# A minibinder on the strand edge of an AA1-like domain

The starting design was a 63-residue minibinder directed at an AA1-like domain-containing protein from the fungal family Mollisiaceae. All structures and binding changes described here came from a computational model of the interface, and none was measured.

Target sequence: MRFSTISAIALPILSSFALADDTVTVSDLTVRNINSTIYSVSFSVANTTCSASQPTAVVVCGDSPYRFYIEENSLDSYNLTIYEQTGVAVGLYKEQEVSTICRAGPTGATDYVCQSFSNSTFTLTFDGQ

Starting binder: DEEYEAVLKAVEEAMKRAKGKPGLEYYFPNGKPKKLSYEEFLRLYRENPEFRKSGVELYIVAQ

Here is the predicted structure of the unmutated complex.
Amino acid sequence: MRFSTISAIALPILSSFALADDTVTVSDLTVRNINSTIYSVSFSVANTTCSASQPTAVVVCGDSPYRFYIEENSLDSYNLTIYEQTGVAVGLYKEQEVSTICRAGPTGATDYVCQSFSNSTFTLTFDGQ
Amino acid sequence: DEEYEAVLKAVEEAMKRAKGKPGLEYYFPNGKPKKLSYEEFLRLYRENPEFRKSGVELYIVAQ
């Protein structure tokens, strides 16, 4: 707690997310794959939507501490790496393989929309224990 | 330099938690991630002022 001046009143509940483990949920991965190239991607991490067009590098998710990198293993399987920035230029990461089911996309024979299952979420634990 | 010391401390703490087998990823702005051992990263980070000024971000494997 470096620069926070918070009231020292007996309200320990105000730090309730410090009582939960540092765990986030990743859900709703959707990848549009055209000619074996990731054309676009979206997913949710915690309450943040991460998305990008043609993501060939690490992408910052809006104003959040989250970043991601995605690579295709096969049409229906993607390696998704989630980064969480925890300090200046420093953070934690975890890589997860995500399985998808693909359907024909709107623009032709090599265009696919691949989605994780509706109940297929995974969690990342960001603690040093 | 405060950032320098903070990065060194973060890597050293990660090495302690991982019991000698830590891994990290780093990337430059608009770059792909690269993997490196903690020891190799520390050598690069200490020896290379341009690396430190590049906007590199360092990430340590979570559970």

The binder's third strand lay along an exposed strand of the target, with binder Leu58, Ile60 and Ala62 hydrogen-bonding through their backbones to target Ala89, Gly91 and Tyr93. Binder Tyr59 lay across target Tyr83 and Tyr93 and hydrogen-bonded to target Arg67, which also formed a salt bridge with binder Glu57.

Nearby, binder Tyr27 and the loop from Gly31 to Pro33 covered a patch formed by target Val58, Tyr69 and Tyr83. The binder's first helix ran from target Val88 and Val90 at one end to target Gly128 at the other. This design served as the first lead, and each variant was made from, and compared with, the current lead.

## Around target Tyr93

The interaction made by the Leu24 to Ile variant was predicted to lose a great deal of strength against the starting design. Leu24, in the binder's first strand, had only grazed target Tyr93, and isoleucine made no lasting contact with the target. The binder settled into a different position, with Glu3 leaving target Val88 and Glu25 leaving target Tyr93, while Val7 and Leu58 met target Ala89. The loss may have reflected this reseating, since the side chain itself had contributed so little. The replacement was set aside.

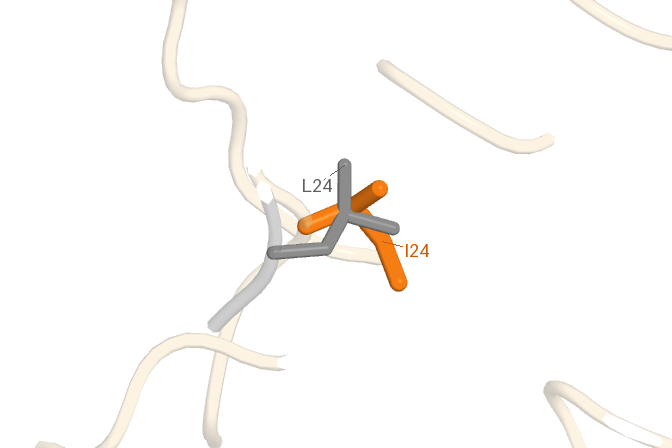
Binder Leu24 to Ile, with the old binder laid onto the new pose, the old side chain gray and the new one orange; target residues, blue in the close-ups, are here too distant to be drawn. These views use one predicted model apiece and draw its polar contacts as dashes; the text goes by what most predictions agree on, which may be fewer bonds.

The next variant combined Arg17 to Tyr with Val61 to Pro, and the predicted call was enhanced binding. In the binder's helix, Tyr17 gave up arginine's hydrogen bond to the backbone of target Gly128 but still rested against that residue. In the third strand, Pro61 kept valine's contact with target Tyr93. Elsewhere, binder Ala14 reached target Phe126, Lys21 formed a salt bridge with target Asp127, and the Gly23 backbone hydrogen-bonded to target Tyr93, although Lys32 left target Tyr69.

A flat aromatic ring can lie well against glycine, and proline can stiffen a strand at a position whose amide hydrogen is not needed for pairing. Either might have helped, but their effects were not separated. Both were carried forward in the new lead.

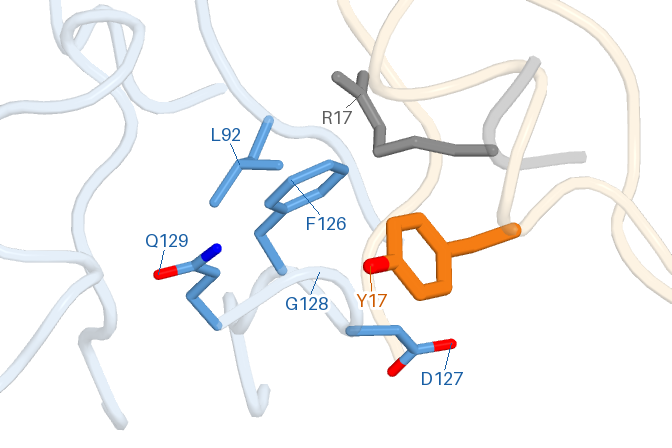
Binder Arg17 to Tyr, shown with target Leu92, Phe126, Asp127, Gly128 and Gln129.

## The flanks of the interface

For Lys35 to Glu together with Glu57 to Gly, predicted binding deteriorated sharply. Binder Lys35, in the second strand, had by now only a marginal contact with target Glu95, and glutamate, bearing the same charge as that residue, made none. Gly57 could not keep the salt bridge to target Arg67 and merely brushed target Ala89. The binder's helix also lost contacts with target Val88, Val90 and Phe126. Loss of the charge pair, a more flexible strand and local repulsion were all plausible causes, and the lead stayed as it was.

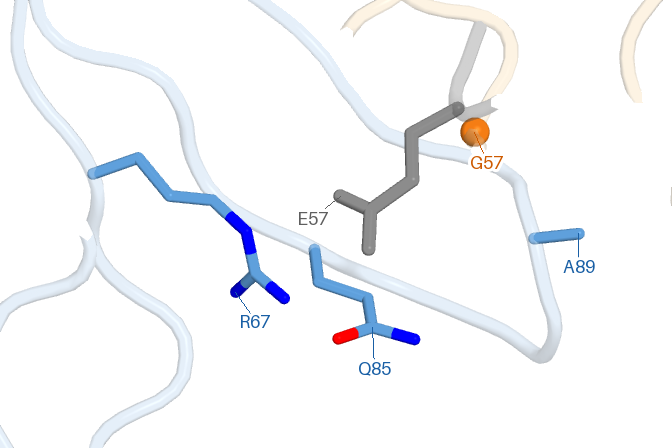
Binder Glu57 to Gly, shown with target Arg67, Gln85 and Ala89.

The modelled effect of Ala10 to Gln with Lys32 to Arg was to weaken binding. Gln10, in the binder's helix, came no more than fleetingly against target Val90, just as alanine had. In the loop, Lys32 had leaned on target Thr56, whereas Arg32 hydrogen-bonded to that residue's backbone and lay against target Tyr69. Binder Ala62 lost its contact with target Lys94. The contacts did not clearly account for the decline, and neither replacement was kept.

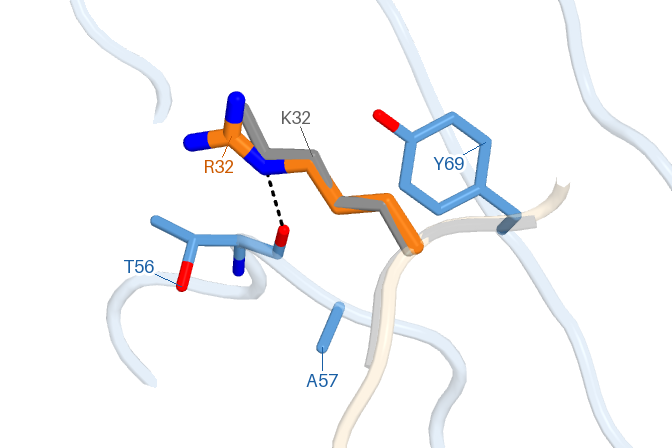
Binder Lys32 to Arg, shown with target Thr56, Ala57 and Tyr69.

In the Glu13 to Asp variant, the binder's predicted hold on the target was essentially unchanged. Both acidic side chains rested against target Phe126 from the helix, and binder Lys32 regained target Tyr69. This contact apparently did not need glutamate's extra methylene group. The lead retained Glu13.

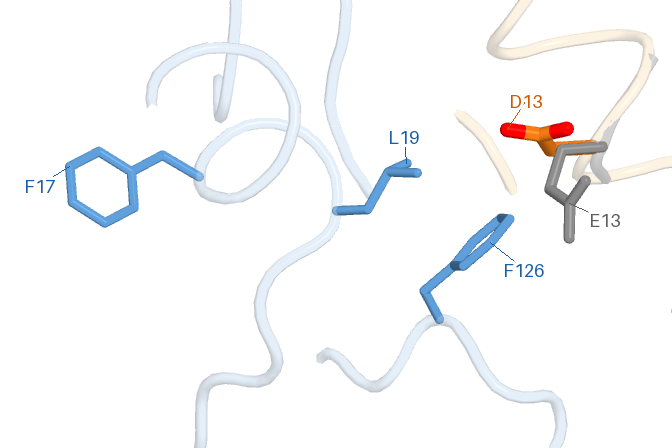
Binder Glu13 to Asp, shown with target Phe17, Leu19 and Phe126.

## The paired strand

Given Leu58 to Val, predicted binding rose. Both residues made the same backbone hydrogen bonds to target Ala89 and Gly91, and the only new contact was between binder Lys32 and target Tyr69. Valine branches at its beta carbon and favors an extended backbone, so it may have held the binder's third strand in a shape better prepared for pairing. This variant became the current lead.

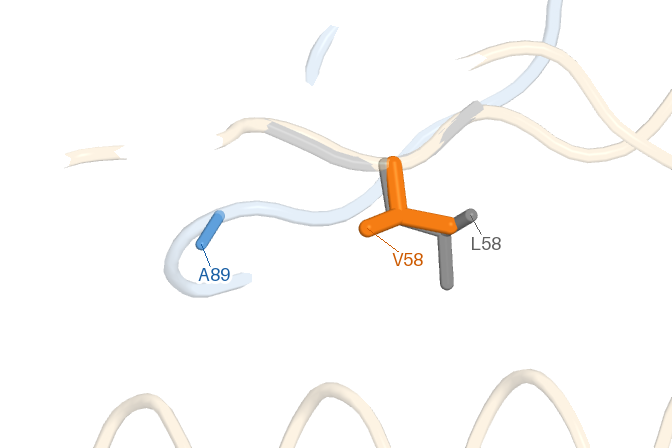
Binder Leu58 to Val, shown with target Ala89.

The Ile60 to Lys variant was computed to keep about the strength of the current lead. The backbone bonds to target Gly91 and Tyr93 persisted, while the side chain exchanged target Phe126 for target Leu92. Lysine's long aliphatic stem could probably stand in for part of isoleucine's nonpolar surface. With no clear advantage from the change, Ile60 remained.

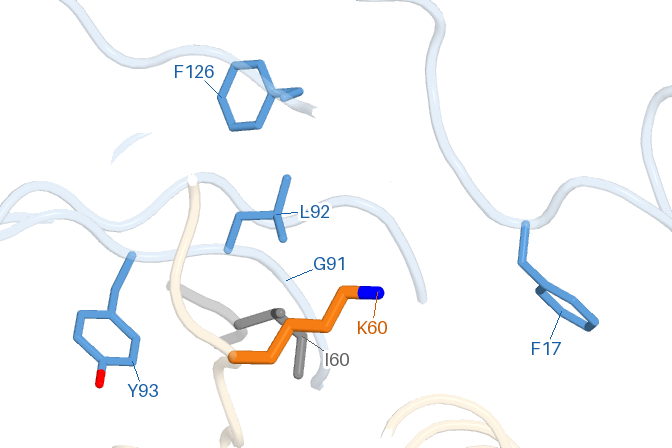
Binder Ile60 to Lys, shown with target Phe17, Gly91, Leu92, Tyr93 and Phe126.

## The Pro33 loop and the chain ends

For Pro33 to Phe, the prediction was greatly reduced binding. Phenylalanine touched target Val58 and Tyr69, as proline had, but the rest of the interface rearranged. Binder Tyr17 gained target Leu19 and Phe126, and binder Tyr27 hydrogen-bonded to target Arg67, while the start of the helix came away from target Val88, Ala89 and Val90. Proline's compact ring may have fixed the loop in a shape that let the binder reach both patches at once. The lead kept its proline.

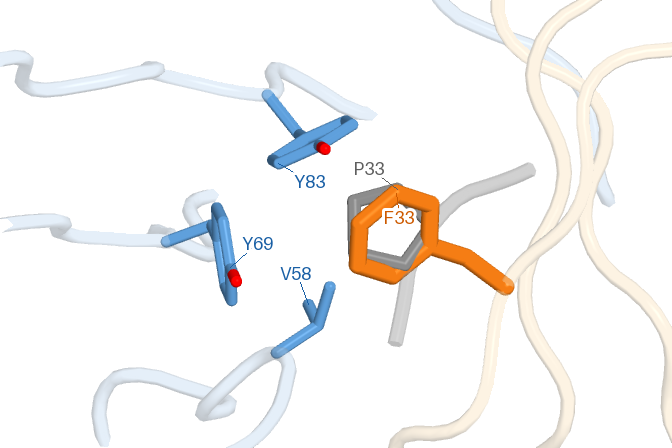
Binder Pro33 to Phe, shown with target Val58, Tyr69 and Tyr83.

With Glu3 to Tyr, predicted binding deteriorated. From the start of the binder's helix, the ring met the same target residues as glutamate, Val88 and Ala89, while binder Glu25 no longer rested on target Tyr83. The larger side chain thus found no new partner, though the contacts gave no clear reason for the decline. It was not adopted.

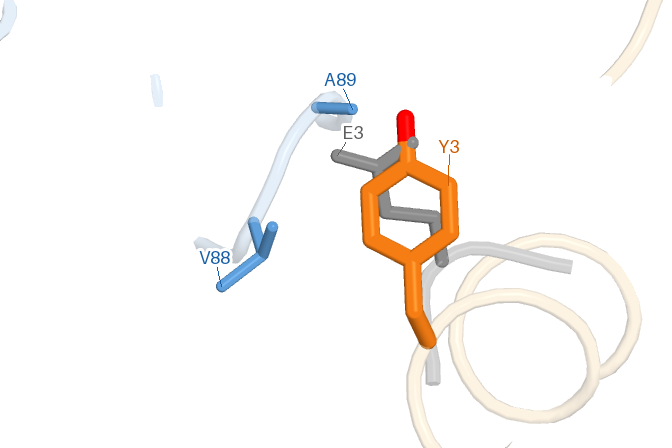
Binder Glu3 to Tyr, shown with target Val88 and Ala89.

What Pro33 to Glu and Gln63 to Asn did together was weaken modelled binding severely. Binder Glu33 stayed against target Val58 and hydrogen-bonded to target Tyr83, but lost target Tyr69. At the binder's C-terminus, Asn63 preserved glutamine's contacts with target Thr125 and Asp127 and added a backbone hydrogen bond to target Lys94. As with Phe33, Glu3 and Val7 of the helix lost their contacts with target Val88, Ala89 and Val90. The recurrence pointed to the missing proline, although a contribution from Asn63 could not be excluded. Both replacements were dropped.

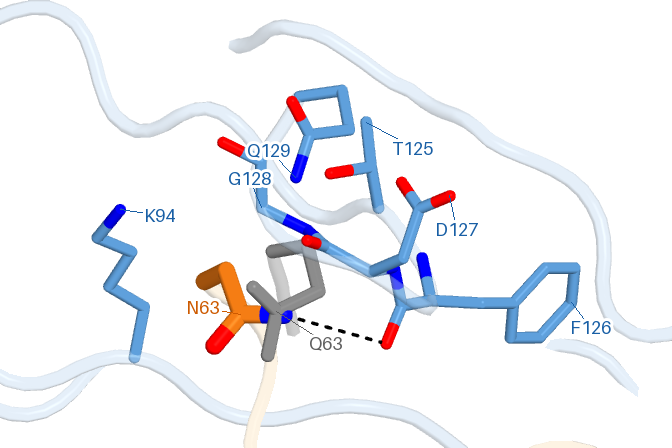
Binder Gln63 to Asn, shown with target Lys94, Thr125, Phe126, Asp127, Gly128 and Gln129.

In the Glu2 to Lys variant, the binder's computed hold stayed much the same. Neither side chain engaged the target persistently from this position at the tip of the helix, which probably explains why reversing the charge mattered so little. The lead was unchanged.

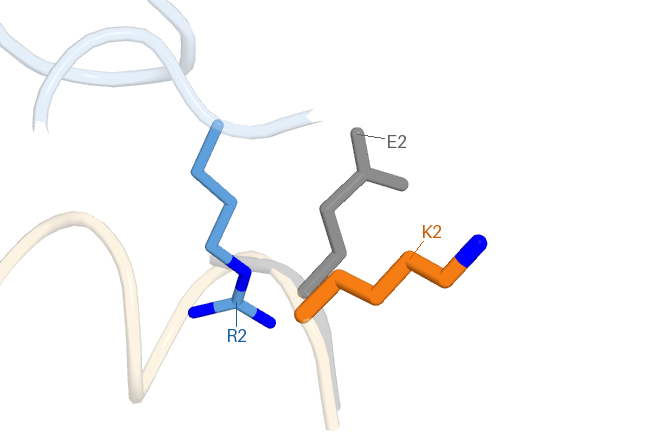
Binder Glu2 to Lys, with the old binder laid onto the new pose, shown with target Arg2.

## Beside target Tyr93 and Lys94

Leu24 to Ile was then made in the current lead, and predicted binding rose. As before, leucine's glancing contact with target Tyr93 disappeared, but this time the binder stayed in place. Binder Gln63 gained a hydrogen bond to target Thr125, while Val7 and Ala10 lost touch with target Val90.

The same replacement had been strongly unfavorable in the starting design, which lacked Tyr17, Val58 and Pro61. Its effect therefore seemed to be indirect and dependent on the surrounding binder, and the contacts did not reveal the mechanism. Ile24 was carried forward in the new lead.

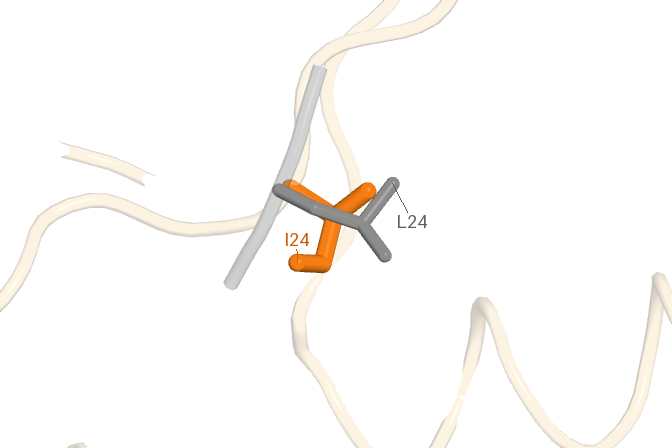
Binder Leu24 to Ile, with no target residue near enough to be drawn.

The interaction made by the Ala62 to Tyr variant lost predicted strength against the current lead. Binder Ala62, just past the third strand, had fitted against target Lys94 and Leu124. Tyrosine kept the backbone pairing with target Tyr93, hydrogen-bonded to target Glu84, and spread over target Leu92, Tyr93, Lys94 and Phe126. However, it left target Leu124, and binder Glu13 and Ala14 lost target Phe126. The ring may have gained its contacts at the helix's expense, and it was not retained.

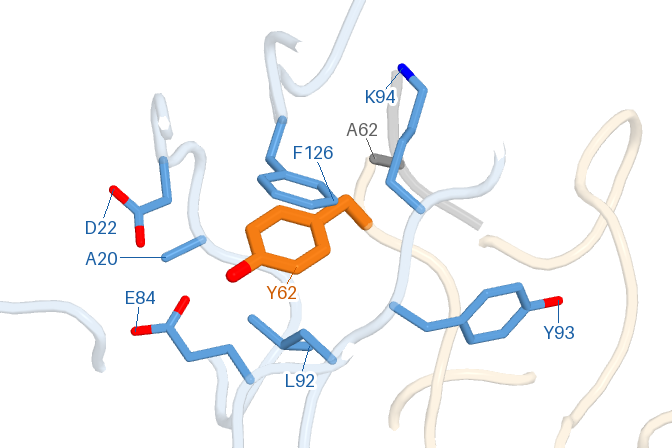
Binder Ala62 to Tyr, shown with target Ala20, Asp22, Glu84, Leu92, Tyr93, Lys94 and Phe126.

For Ala62 to Leu, the predicted call was reduced binding. Leucine kept alanine's partners and also reached target Leu92, Thr125 and Phe126. Yet binder Glu13 again lost target Phe126, the salt bridge from Lys21 to target Asp127 broke, and Gln63 lost its backbone pairing with target Thr125. Both larger residues thus appeared to crowd this corner and displace existing contacts. Ala62 stayed.

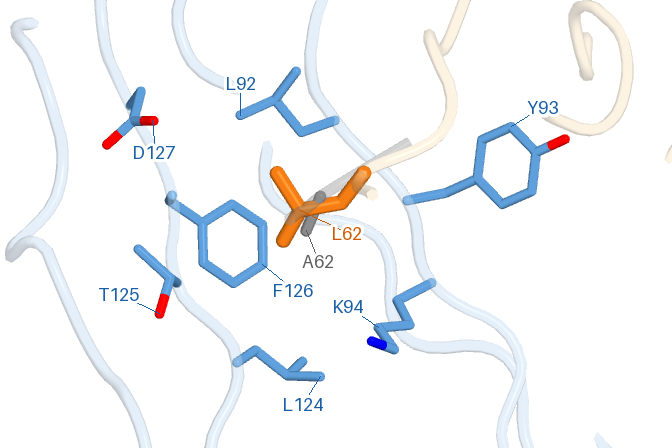
Binder Ala62 to Leu, shown with target Leu92, Tyr93, Lys94, Leu124, Thr125, Phe126 and Asp127.

## The Lys21 loop and the third strand

With Lys21 to Ile and Glu57 to Leu combined, modelled binding deteriorated markedly. Binder Ile21 lost the salt bridge to target Asp127 and found no other partner. Binder Leu57 traded the bridge to target Arg67 for a nonpolar contact with target Ala89. Binder Tyr27 gained a hydrogen bond to Arg67, but Glu13 and Ala14 left target Phe126, and Ala62 left target Leu124. Hydrophobic side chains were probably poor substitutes opposite charged residues, though the cost could not be divided between the two. Neither was kept.

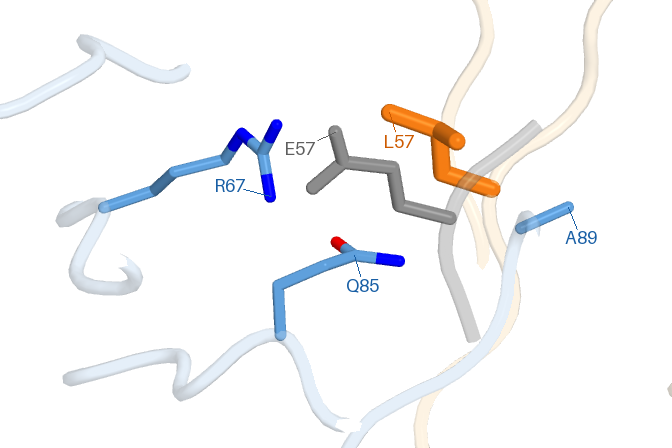
Binder Glu57 to Leu, shown with target Arg67, Gln85 and Ala89.

The predicted effect of Lys21 to Arg was to weaken binding. Although the positive charge was conserved, arginine did not sustain the salt bridge to target Asp127. The binder moved on the target, with Tyr17 leaving target Gly128 and Gln63 losing its hydrogen bond to target Thr125. Charge alone was apparently insufficient, and lysine's reach and smaller head group may have suited the site. The lead kept Lys21.

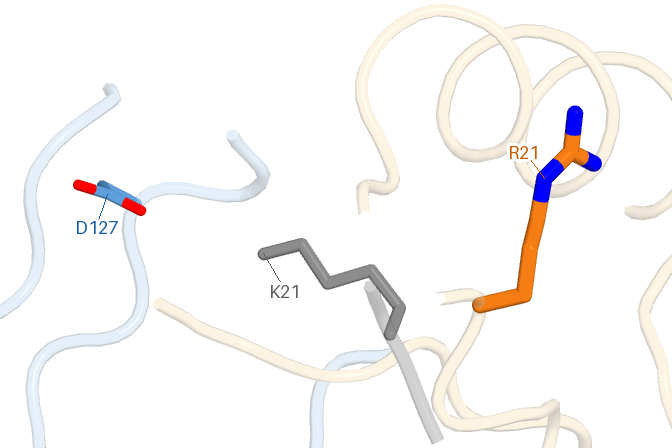
Binder Lys21 to Arg, shown with target Asp127.

In the variant pairing Pro22 to Arg with Val58 to Ala, the binder's predicted hold was weaker. Binder Pro22 had only skimmed target Tyr93, whereas Arg22 formed a salt bridge with target Asp127. Binder Lys21 lost its own bridge to that residue, so one charge pair simply replaced another. Binder Ala58 kept the backbone bonds to target Ala89 and Gly91, and small contacts appeared around target Ala89 and Val90, but Gln63 lost a hydrogen bond to target Thr125. A looser loop or alanine's lower strand preference could each have contributed. The lead stood.

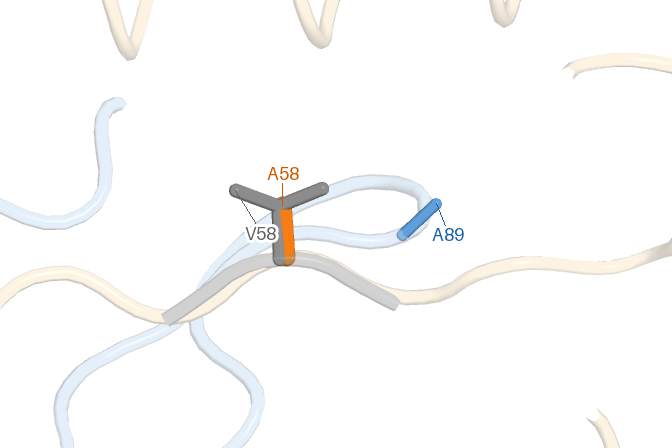
Binder Val58 to Ala, shown with target Ala89.

## The assembled interface

The best design overall carried four replacements: Arg17 to Tyr, Leu24 to Ile, Leu58 to Val and Val61 to Pro. It was predicted to bind far better than the starting design, and its interface was modelled with confidence.

Final binder: DEEYEAVLKAVEEAMKYAKGKPGIEYYFPNGKPKKLSYEEFLRLYRENPEFRKSGVEVYIPAQ

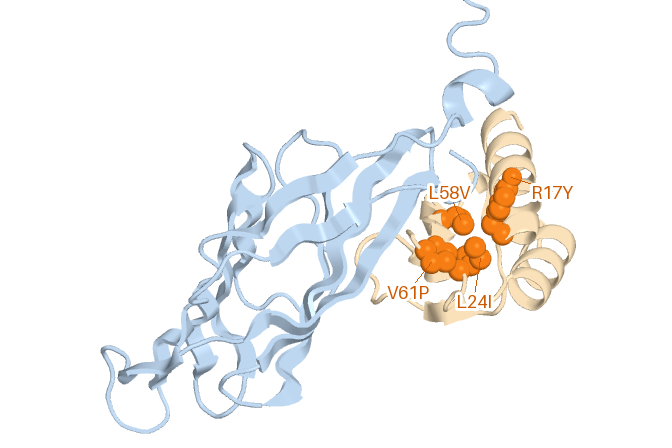
The whole final complex, with the target pale blue, the binder pale orange, and the side chains that differ from the start as orange spheres.

## What the target wants from a binder

The predictions favored a binder strand paired with target Ala89, Gly91 and Tyr93. On the binder, this meant beta-branched valine at 58, either isoleucine or lysine at 60, and a small alanine at 62. Tyr59, together with Tyr27 and Glu25, covered target Tyr83 and Tyr93, although these three binder residues were never varied.

On one flank, the predictions favored compact, rigid binder Pro33 against target Val58 and Tyr69, and acidic binder Glu57 opposite target Arg67, though that glutamate was only ever replaced alongside another residue. On the other, they favored binder Lys21 opposite target Asp127 and a helix lying close against target Phe126. Binder Tyr17 and Pro61 were supported as a pair, and Ile24 only once the other three replacements were present.

The changes to avoid, on these predictions, were bulk at binder position 62, tyrosine at 3, loss of Pro33, and removal of the salt bridges, even by exchanging lysine for arginine. Additional contacts at one position were no guarantee of stronger predicted binding, particularly when the helix came away from the target elsewhere.